The target is an HPt domain-containing protein from an unclassified Arthrobacter.

Target sequence: MPLVDPVVLQDLEDELGQPDLVTNFAKDYVRLWEQRERRLIASLANQDRAAALDAVISLKVSSTMVGALRLAGLAQALESAVRRGDLGGGFFPELISAHGWATVNELRAQYLQHRG

Starting nanobody (VHH), numbered sequentially along the chain: QVQLVESGGGLVQAGGSLRLSCAASGRTLSTYAMGWFRQAQGKEREFVATISRSGGSTYYTNSVKGRFTISRDDATNTVYLQMNSLKPEDTAIYYCAATTDSMELIVLLERGYDYWGQGTQVTVSS

Co-folded model of the target and the binder:
């Protein structure tokens, strides 16, 4: 099963009628991934609950919209842990990091390769 | 985390003006892009306007361009929607919403927003 569900981005293109908007969204998702990863890790390391919630919610929303549903699910699980006060996050930050890089690679190879 | 409360709704005659306010508490608005959405009776909630975290970028749905203006005042932690030249089709419950994401596509869509106010009714009589 792919990490990125191609139907999600295709449905967005059909809904908006502007494929360039969706292509740019996917490019931005790829470009900003490392920054999102750093933001999340730093907020947990600093035990900053509010920043951690903002970071993980942002990850969940953007991942859902790009079709990275497994990554969105990991973000949801980490969000629940942060709301309970578990700012160590267990193994979720490592899983999110690994799945995020794999997701970015798949987006680049499968969706963006022929779109500029 | 952030709590949003809209005010300024009411009954106005067509051609009139209203200014909606969205007061935020719990966190400063400077970390959020802000949006206004509206829902007419029996319809889906729809995007009206968005303003970036810095206030430098605004976007409007086509039916309100030139008539509505979104603005923010981070010093008073408030977002505004100035509505001029109101029409009966502008009648709706207006909702303020916030997101920590700044990607262009996310701020245009209802599902991109995580925090919502309770809404304020705007009724435009003909």
């Amino acid at each position: 099963m792919p990490l990125v569900d191609p139907v999600v981005l295709q449905d967005l293109e059909d809904e908006l009628g502007q494929p360039d908007l969706v292509t740019n969204f996917a490019k931005d998702y790829v470009r900003l991934w490392e920054q999102r990863e750093r933001r999340l890790i730093a907020s947990l390391a600093n035990q900053d609950r509010a920043a951690a919630l903002d970071a993980v919610i942002s990850l969940k929303v953007s991942s859902t919209m790009v079709g990275a549903l497994r990554l969105a699910g990991l973000a949801q699980a980490l969000e629940s842990a942060v709301r309970r006060g578990d700012l160590g996050g267990g193994f979720f930050p490592e899983l999110i990091s690994a799945h995020g890089w794999a997701t970015v690679n798949e987006l680049r190879a499968q969706y963006l390769q022929h779109r500029g | 985390q952030v709590q949003l409360v809209e005010s300024g709704g009411g009954l106005v005659q067509a051609g009139g003006s209203l200014r909606l306010s969205c007061a935020a508490s719990g966190r400063t608005l400077s970390t959020y892009a802000m949006g206004w959405f509206r829902q007419a009776q029996g319809k889906e909630r729809e995007f009206v306007a968005t303003i970036s975290r810095s206030g430098g970028s605004t976007y409007y749905t086509n039916s309100v361009k030139g008539r509505f203006t979104i603005s923010r005042d981070d010093a008073t932690n408030t977002v505004y929607l100035q509505m001029n030249s109101l029409k009966p089709e502008d009648t709706a419950i207006y909702y303020c919403a916030a997101t920590t994401d700044s990607m262009e596509l996310i701020v245009l869509l209802e599902r991109g927003y995580d925090y919502w106010g309770q809404g304020t009714q705007v009724t435009v009589s003909s």

All structures and binding effects here are computed predictions, not measurements.

Introducing D114S in the binder's CDR3 is predicted to raise binding to the target. Asp114 rests against target Ile57, whereas the smaller, neutral serine only grazes Ile57 and Val61. Taking a charge away from this nonpolar surface may be the benefit. In CDR1, binder Tyr32 gains contact with target Asp54, while binder Gln1 and Arg27 each lose an interaction with target Ala50. This design becomes the parent.

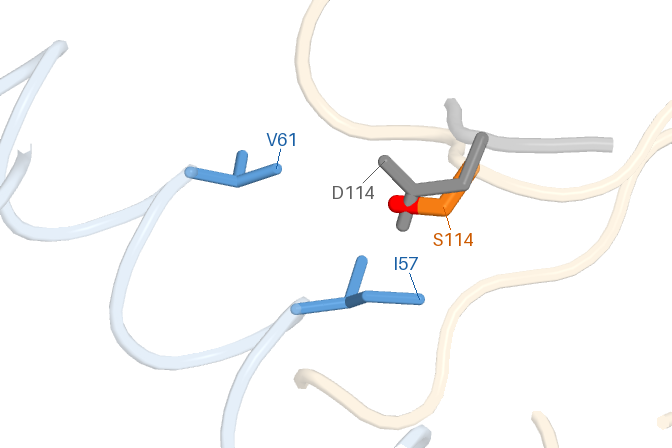
D114S beside target Ile57 and Val61, with the old side chain in gray, the new one in orange and target residues in blue. In every panel, a dashed line is a polar contact in that particular model; the text goes by what most predictions agree on, which may be fewer bonds.

With T100N/S114D, both in CDR3, the binder underperforms the parent in the prediction. Asn100 keeps threonine's hydrogen bond to target Arg39 and its contact with Asp54. Asp114 returns to target Ile57, and binder Arg27 regains its hydrogen bond to the backbone of target Ala50. Undoing the previous replacement could account for the loss, so asparagine's own effect is unknown. The parent stays.

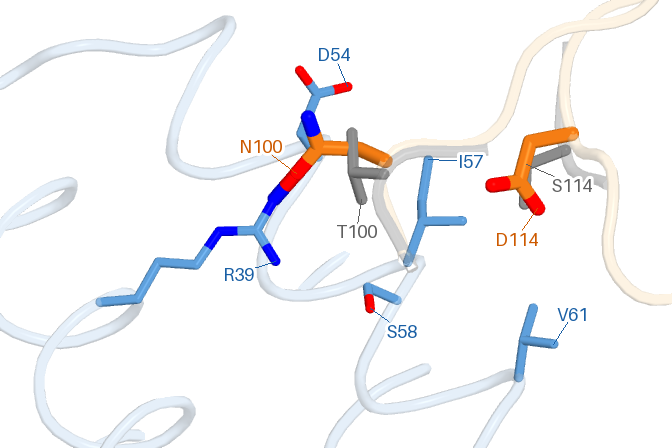
T100N/S114D with target Arg39, Asp54, Ile57, Ser58 and Val61.

Predicted affinity for the Y32P variant goes up. In CDR1, Tyr32 lies against target Asp54 and hydrogen-bonds to it, while proline makes no lasting contact. Binder Ile106 picks up target Val61, but binder Thr100 loses its bond to target Arg39, and binder Gln1 leaves target Leu53. The gain may come from how the loops settle, since the replacement itself removes contacts. Pro32 is carried forward.

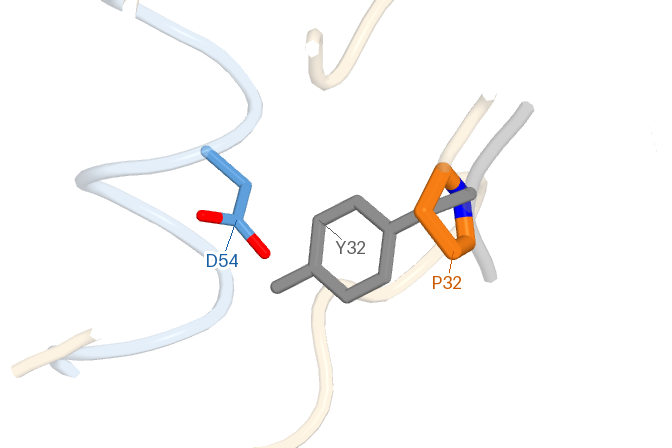
Y32P with target Asp54.

Against the parent, L105I in CDR3 likely ties on predicted binding. Leu105 sits on a hydrophobic patch formed by target Leu16, Phe25 and Met65. Isoleucine keeps the first two and reaches Leu12, Leu21 and Val22, while binder Leu109 takes over target Met65. Binder Thr100 loses a hydrogen bond to the backbone of target Asp54. Either branched side chain seems to suit the patch, and the parent keeps leucine.

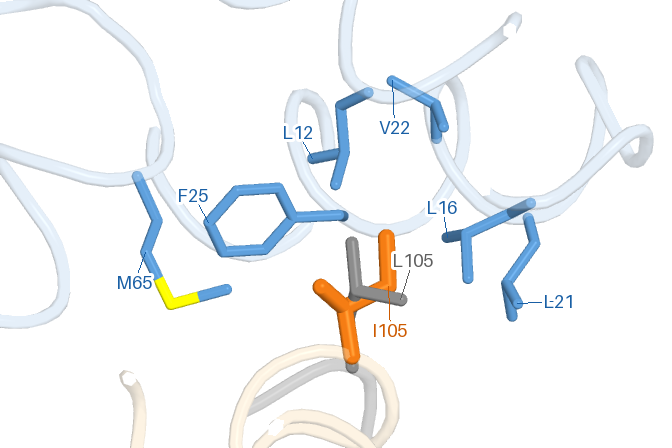
L105I among target Leu12, Leu16, Leu21, Val22, Phe25 and Met65.

Versus the parent, M103L is modelled to bind about equally well. Met103 of CDR3 lies along target Phe25, Asp28, Tyr29 and Leu32, and the shorter leucine reaches all but Tyr29. Binder Leu105 and Ile106 lose target Leu16 and Val61, respectively. Similar hydrophobic bulk apparently serves here, but with no gain, Met103 stays.

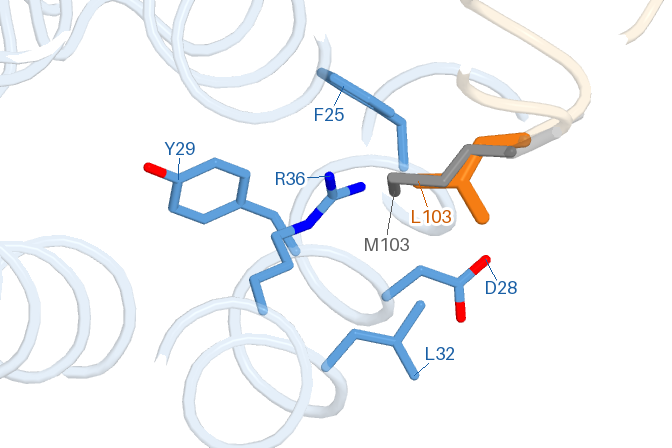
M103L with target Phe25, Asp28, Tyr29, Leu32 and Arg36.

Introducing L105M is expected to lower binding. Methionine gives up target Met65 and touches Leu12, Leu16, Leu21, Val22 and Phe25, just as isoleucine does, so the contacts do not explain the difference. Its flexible, unbranched chain may cost more to hold in place. Leu105 is retained.

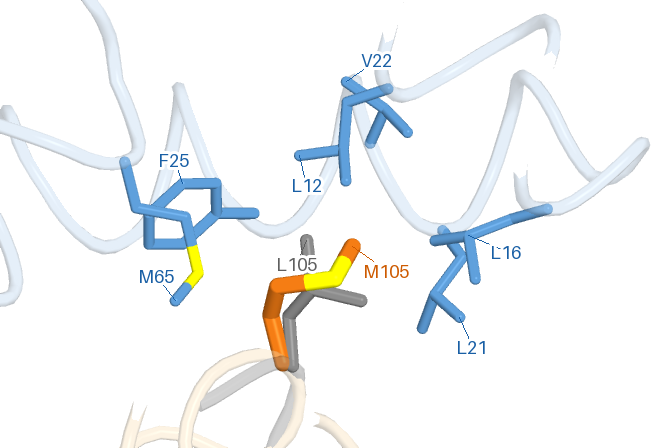
L105M among target Leu12, Leu16, Leu21, Val22, Phe25 and Met65.

The design carrying T31V in CDR1 outperforms the parent in the model. Thr31 only brushes target Arg39, and valine, which swaps the hydroxyl for a methyl, holds no stable contact. The effect is probably indirect: binder Thr100 moves off target Asp54, losing its backbone hydrogen bond there, and settles against Ile57 and Ser58. This design is the new parent.

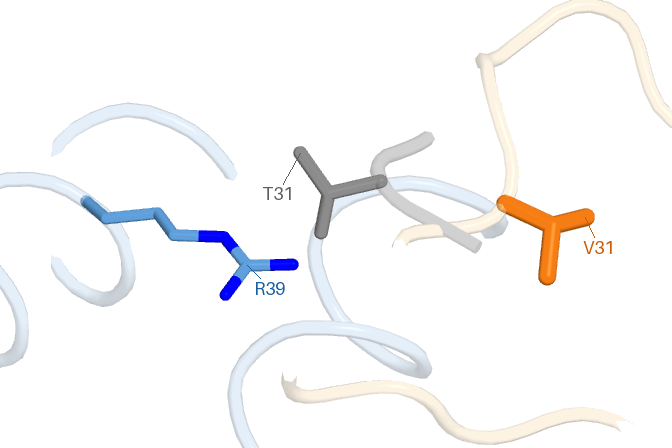
T31V near target Arg39.

Predicted affinity for the P32Y variant goes down. Unlike proline, the restored tyrosine contacts and hydrogen-bonds to target Asp54. Binder Tyr115 also bonds to that aspartate, and binder Gln1 touches target Ala50. However, binder Thr100 shifts back to Asp54, giving up target Ile57 and Ser58, including a hydrogen bond to the Ser58 backbone. Tyr32 and Thr100 may fit poorly together. Pro32 stays.

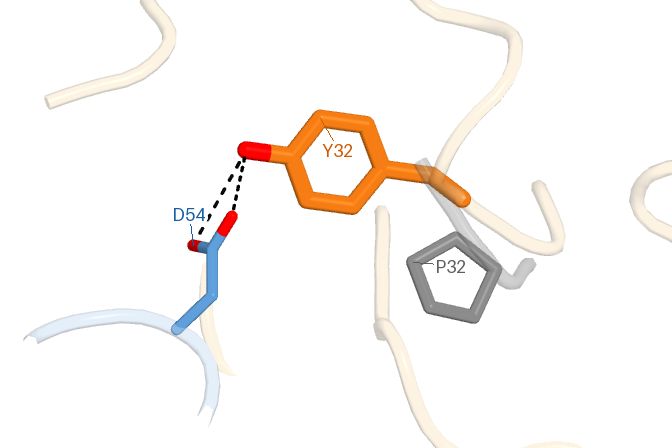
P32Y with target Asp54.

Against the parent, D101G likely loses on binding by a wide predicted margin. Asp101 of CDR3 forms a salt bridge with target Arg36 and a hydrogen bond with Ser58. Glycine can supply neither side-chain interaction and may loosen the loop, and no reliable binding pose emerges. The aspartate appears to be an anchor and is kept.

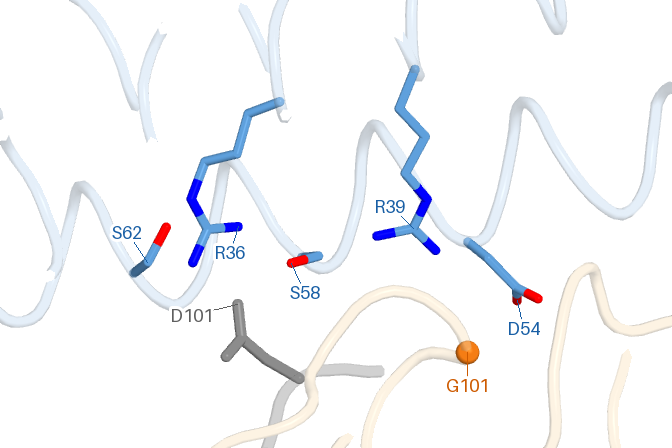
D101G laid onto the parent's pose, with target Arg36, Arg39, Asp54, Ser58 and Ser62.

Versus the parent, L109W/Y115P is predicted to bind far worse. Both CDR3 residues start with only light contacts, Leu109 to target Leu12, Glu15, Leu16 and Met65, and Tyr115 to Asp54 and Ile57. The variant cannot be placed with confidence. Tryptophan might crowd the interface, or proline might distort the base of the loop, but the two effects cannot be separated. Neither replacement is kept.

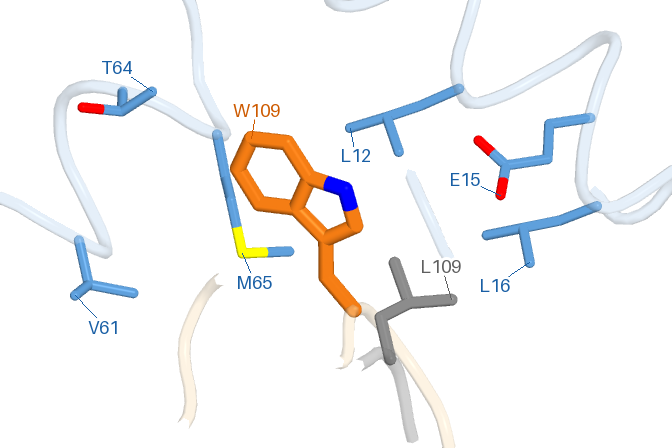
L109W laid onto the parent's pose, with target Leu12, Glu15, Leu16, Val61, Thr64 and Met65.

Introducing E110P in CDR3 is predicted to weaken binding. Neither glutamate nor proline keeps in contact with the target, yet binder Thr100 loses its packing against target Ile57 and Ser58. Proline's constrained backbone may reshape the loop at a distance. The parent is unchanged.

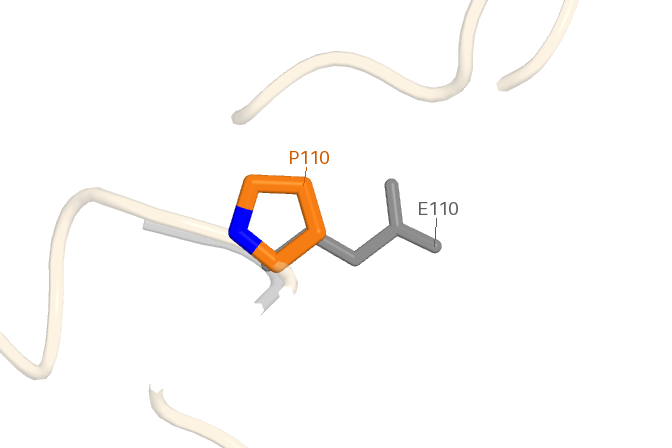
E110P, with no target residue close enough to be drawn.

With T100D/L109P, the binder falls far short of the parent in the prediction. Asp100 keeps threonine's contact with target Ile57 and has a backbone hydrogen bond with Ser58, while Pro109 presses on Leu12 and Met65, which leucine only grazes. The whole pose shifts. Binder Tyr59, Asn62 and Leu105 gain contacts with target Leu21, Gln18 and Asp28, respectively, but binder Asp101 loses its bond to target Ser58, and binder Met103 leaves target Phe25 and Asp28. A negative charge near target Asp54 or a kink in CDR3 could be responsible. Both replacements are dropped.

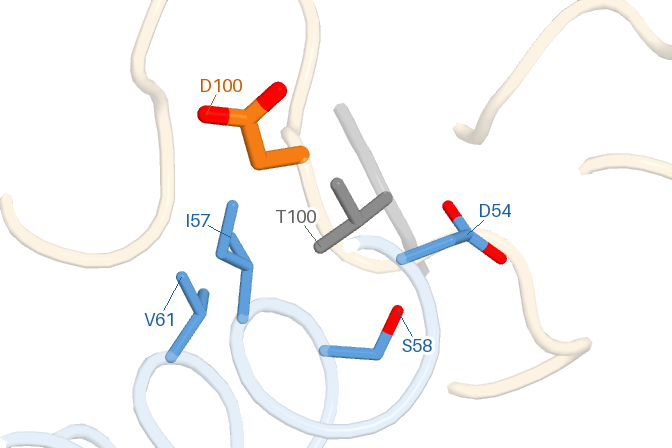
T100D with target Asp54, Ile57, Ser58 and Val61.

Predicted affinity for the G112Y variant drops sharply. Gly112 of CDR3 just touches target Val61 and Met65, and tyrosine leaves the design without a dependable pose. There may be no room for a ring, or the loop may need a backbone shape that glycine adopts easily. Gly112 stays.

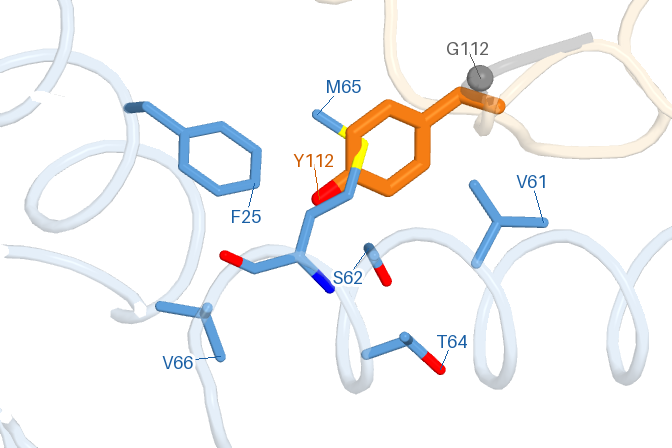
G112Y laid onto the parent's pose, with target Phe25, Val61, Ser62, Thr64, Met65 and Val66.

Against the parent, I106L likely loses heavily on computed binding. Ile106 of CDR3 fits among target Phe25, Val61, Ser62 and Met65, whereas leucine keeps only Phe25 and Met65. Binder Leu109 gains target Met65, and binder Glu104 loses target Leu21. The two isomers are equally large and similarly hydrophobic, which suggests that this site needs isoleucine's branch close to the backbone. Ile106 is retained.

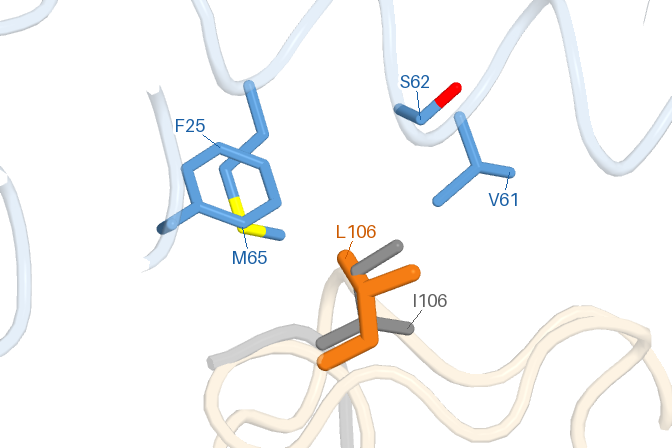
I106L with target Phe25, Val61, Ser62 and Met65.

Versus the parent, L29A is expected to bind worse. Leu29 of CDR1 skims target Ala51 and Asp54, and alanine makes no persistent contact. So small a change at the interface hardly explains the result, and leucine may also support the loop's fold. It stays in the parent.

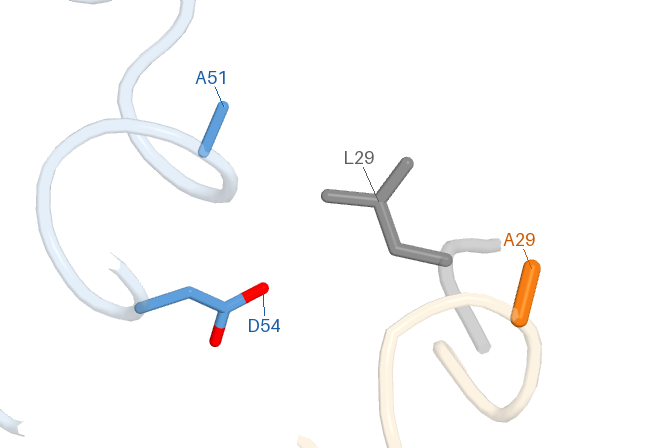
L29A near target Ala51 and Asp54.

Introducing P32Y/T100A is predicted to strengthen binding. Tyr32 again contacts and hydrogen-bonds to target Asp54, which proline does not. Ala100 leaves threonine's place at target Ile57 and Ser58, rests on Asp54 and hydrogen-bonds through its backbone to Arg39. Binder Tyr115 engages target Asp54 and Ile57, and binder Gln1 bonds to target Arg83, while binder Glu104 and Leu105 lose target Leu21. P32Y alone lowers predicted binding in the same parent, so alanine makes the difference when tyrosine is present, perhaps by leaving more room around Asp54. Its effect alongside Pro32 is untested. Both replacements are carried forward.

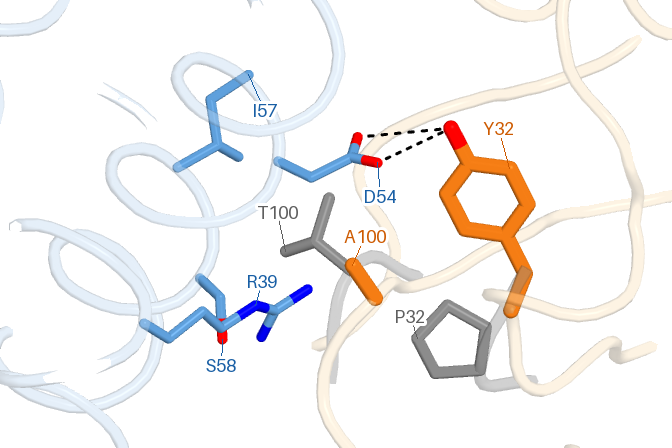
P32Y/T100A with target Arg39, Asp54, Ile57 and Ser58.

The Y32R/L109W design underperforms the parent by a large predicted margin. It replaces the tyrosine bonded to target Asp54 and the leucine that lightly touches Leu16 and Met65, and it yields no trustworthy pose. Arginine could in principle pair with the aspartate, but any such benefit goes unseen. Trp109 appears in both this design and L109W/Y115P, making its bulk a suspect, though it is never tested alone. The parent stands.

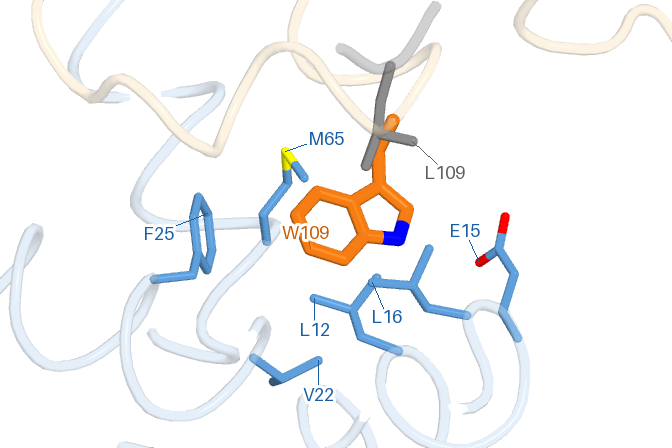
L109W with target Leu12, Glu15, Leu16, Val22, Phe25 and Met65.

The best design overall comes from P32Y/T100A and differs from the start by T31V/T100A/D114S, with position 32 back at tyrosine. Its interface is modelled with confidence, and its predicted binding is far better than that of the starting nanobody.

Final sequence: QVQLVESGGGLVQAGGSLRLSCAASGRTLSVYAMGWFRQAQGKEREFVATISRSGGSTYYTNSVKGRFTISRDDATNTVYLQMNSLKPEDTAIYYCAATADSMELIVLLERGYSYWGQGTQVTVSS

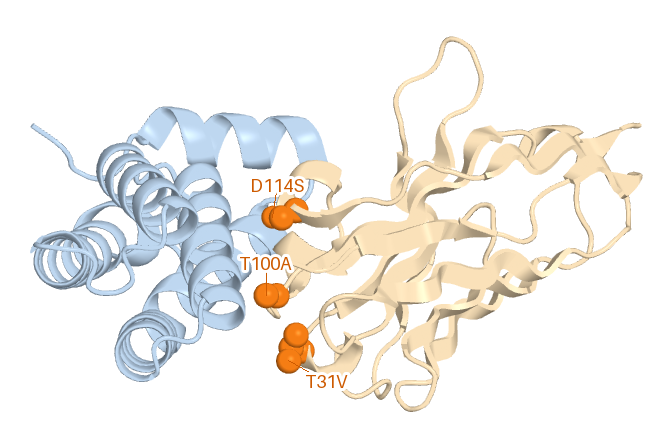
The final complex, with the target in pale blue, the binder in pale orange and the side chains that differ from the start as orange spheres.

The predictions favor a binder whose CDR3 lays well-shaped hydrophobic side chains on the target's helices around Phe25 and Met65. Binder position 103 accepts methionine or leucine, and 105 takes leucine or isoleucine over methionine. Position 106 strongly prefers isoleucine to leucine.

Polar contacts flank this patch. Binder Asp101 pairs with target Arg36 and Ser58 and appears essential, while binder Arg111 forms a salt bridge with target Glu15, though it is never varied. Target Asp54 receives a salt bridge from binder Arg27 and hydrogen bonds from Tyr32 and Tyr115, an arrangement that fares best with a small alanine at binder position 100. Serine is favored over aspartate at 114, valine over threonine at 31, and leucine over alanine at 29.

The predictions argue against removing Asp101, putting a bulky ring in place of Gly112 or adding proline at 110. They also disfavor the combinations containing tryptophan or proline at 109, proline at 115, aspartate or asparagine at 100, or arginine at 32, although those individual effects remain unresolved.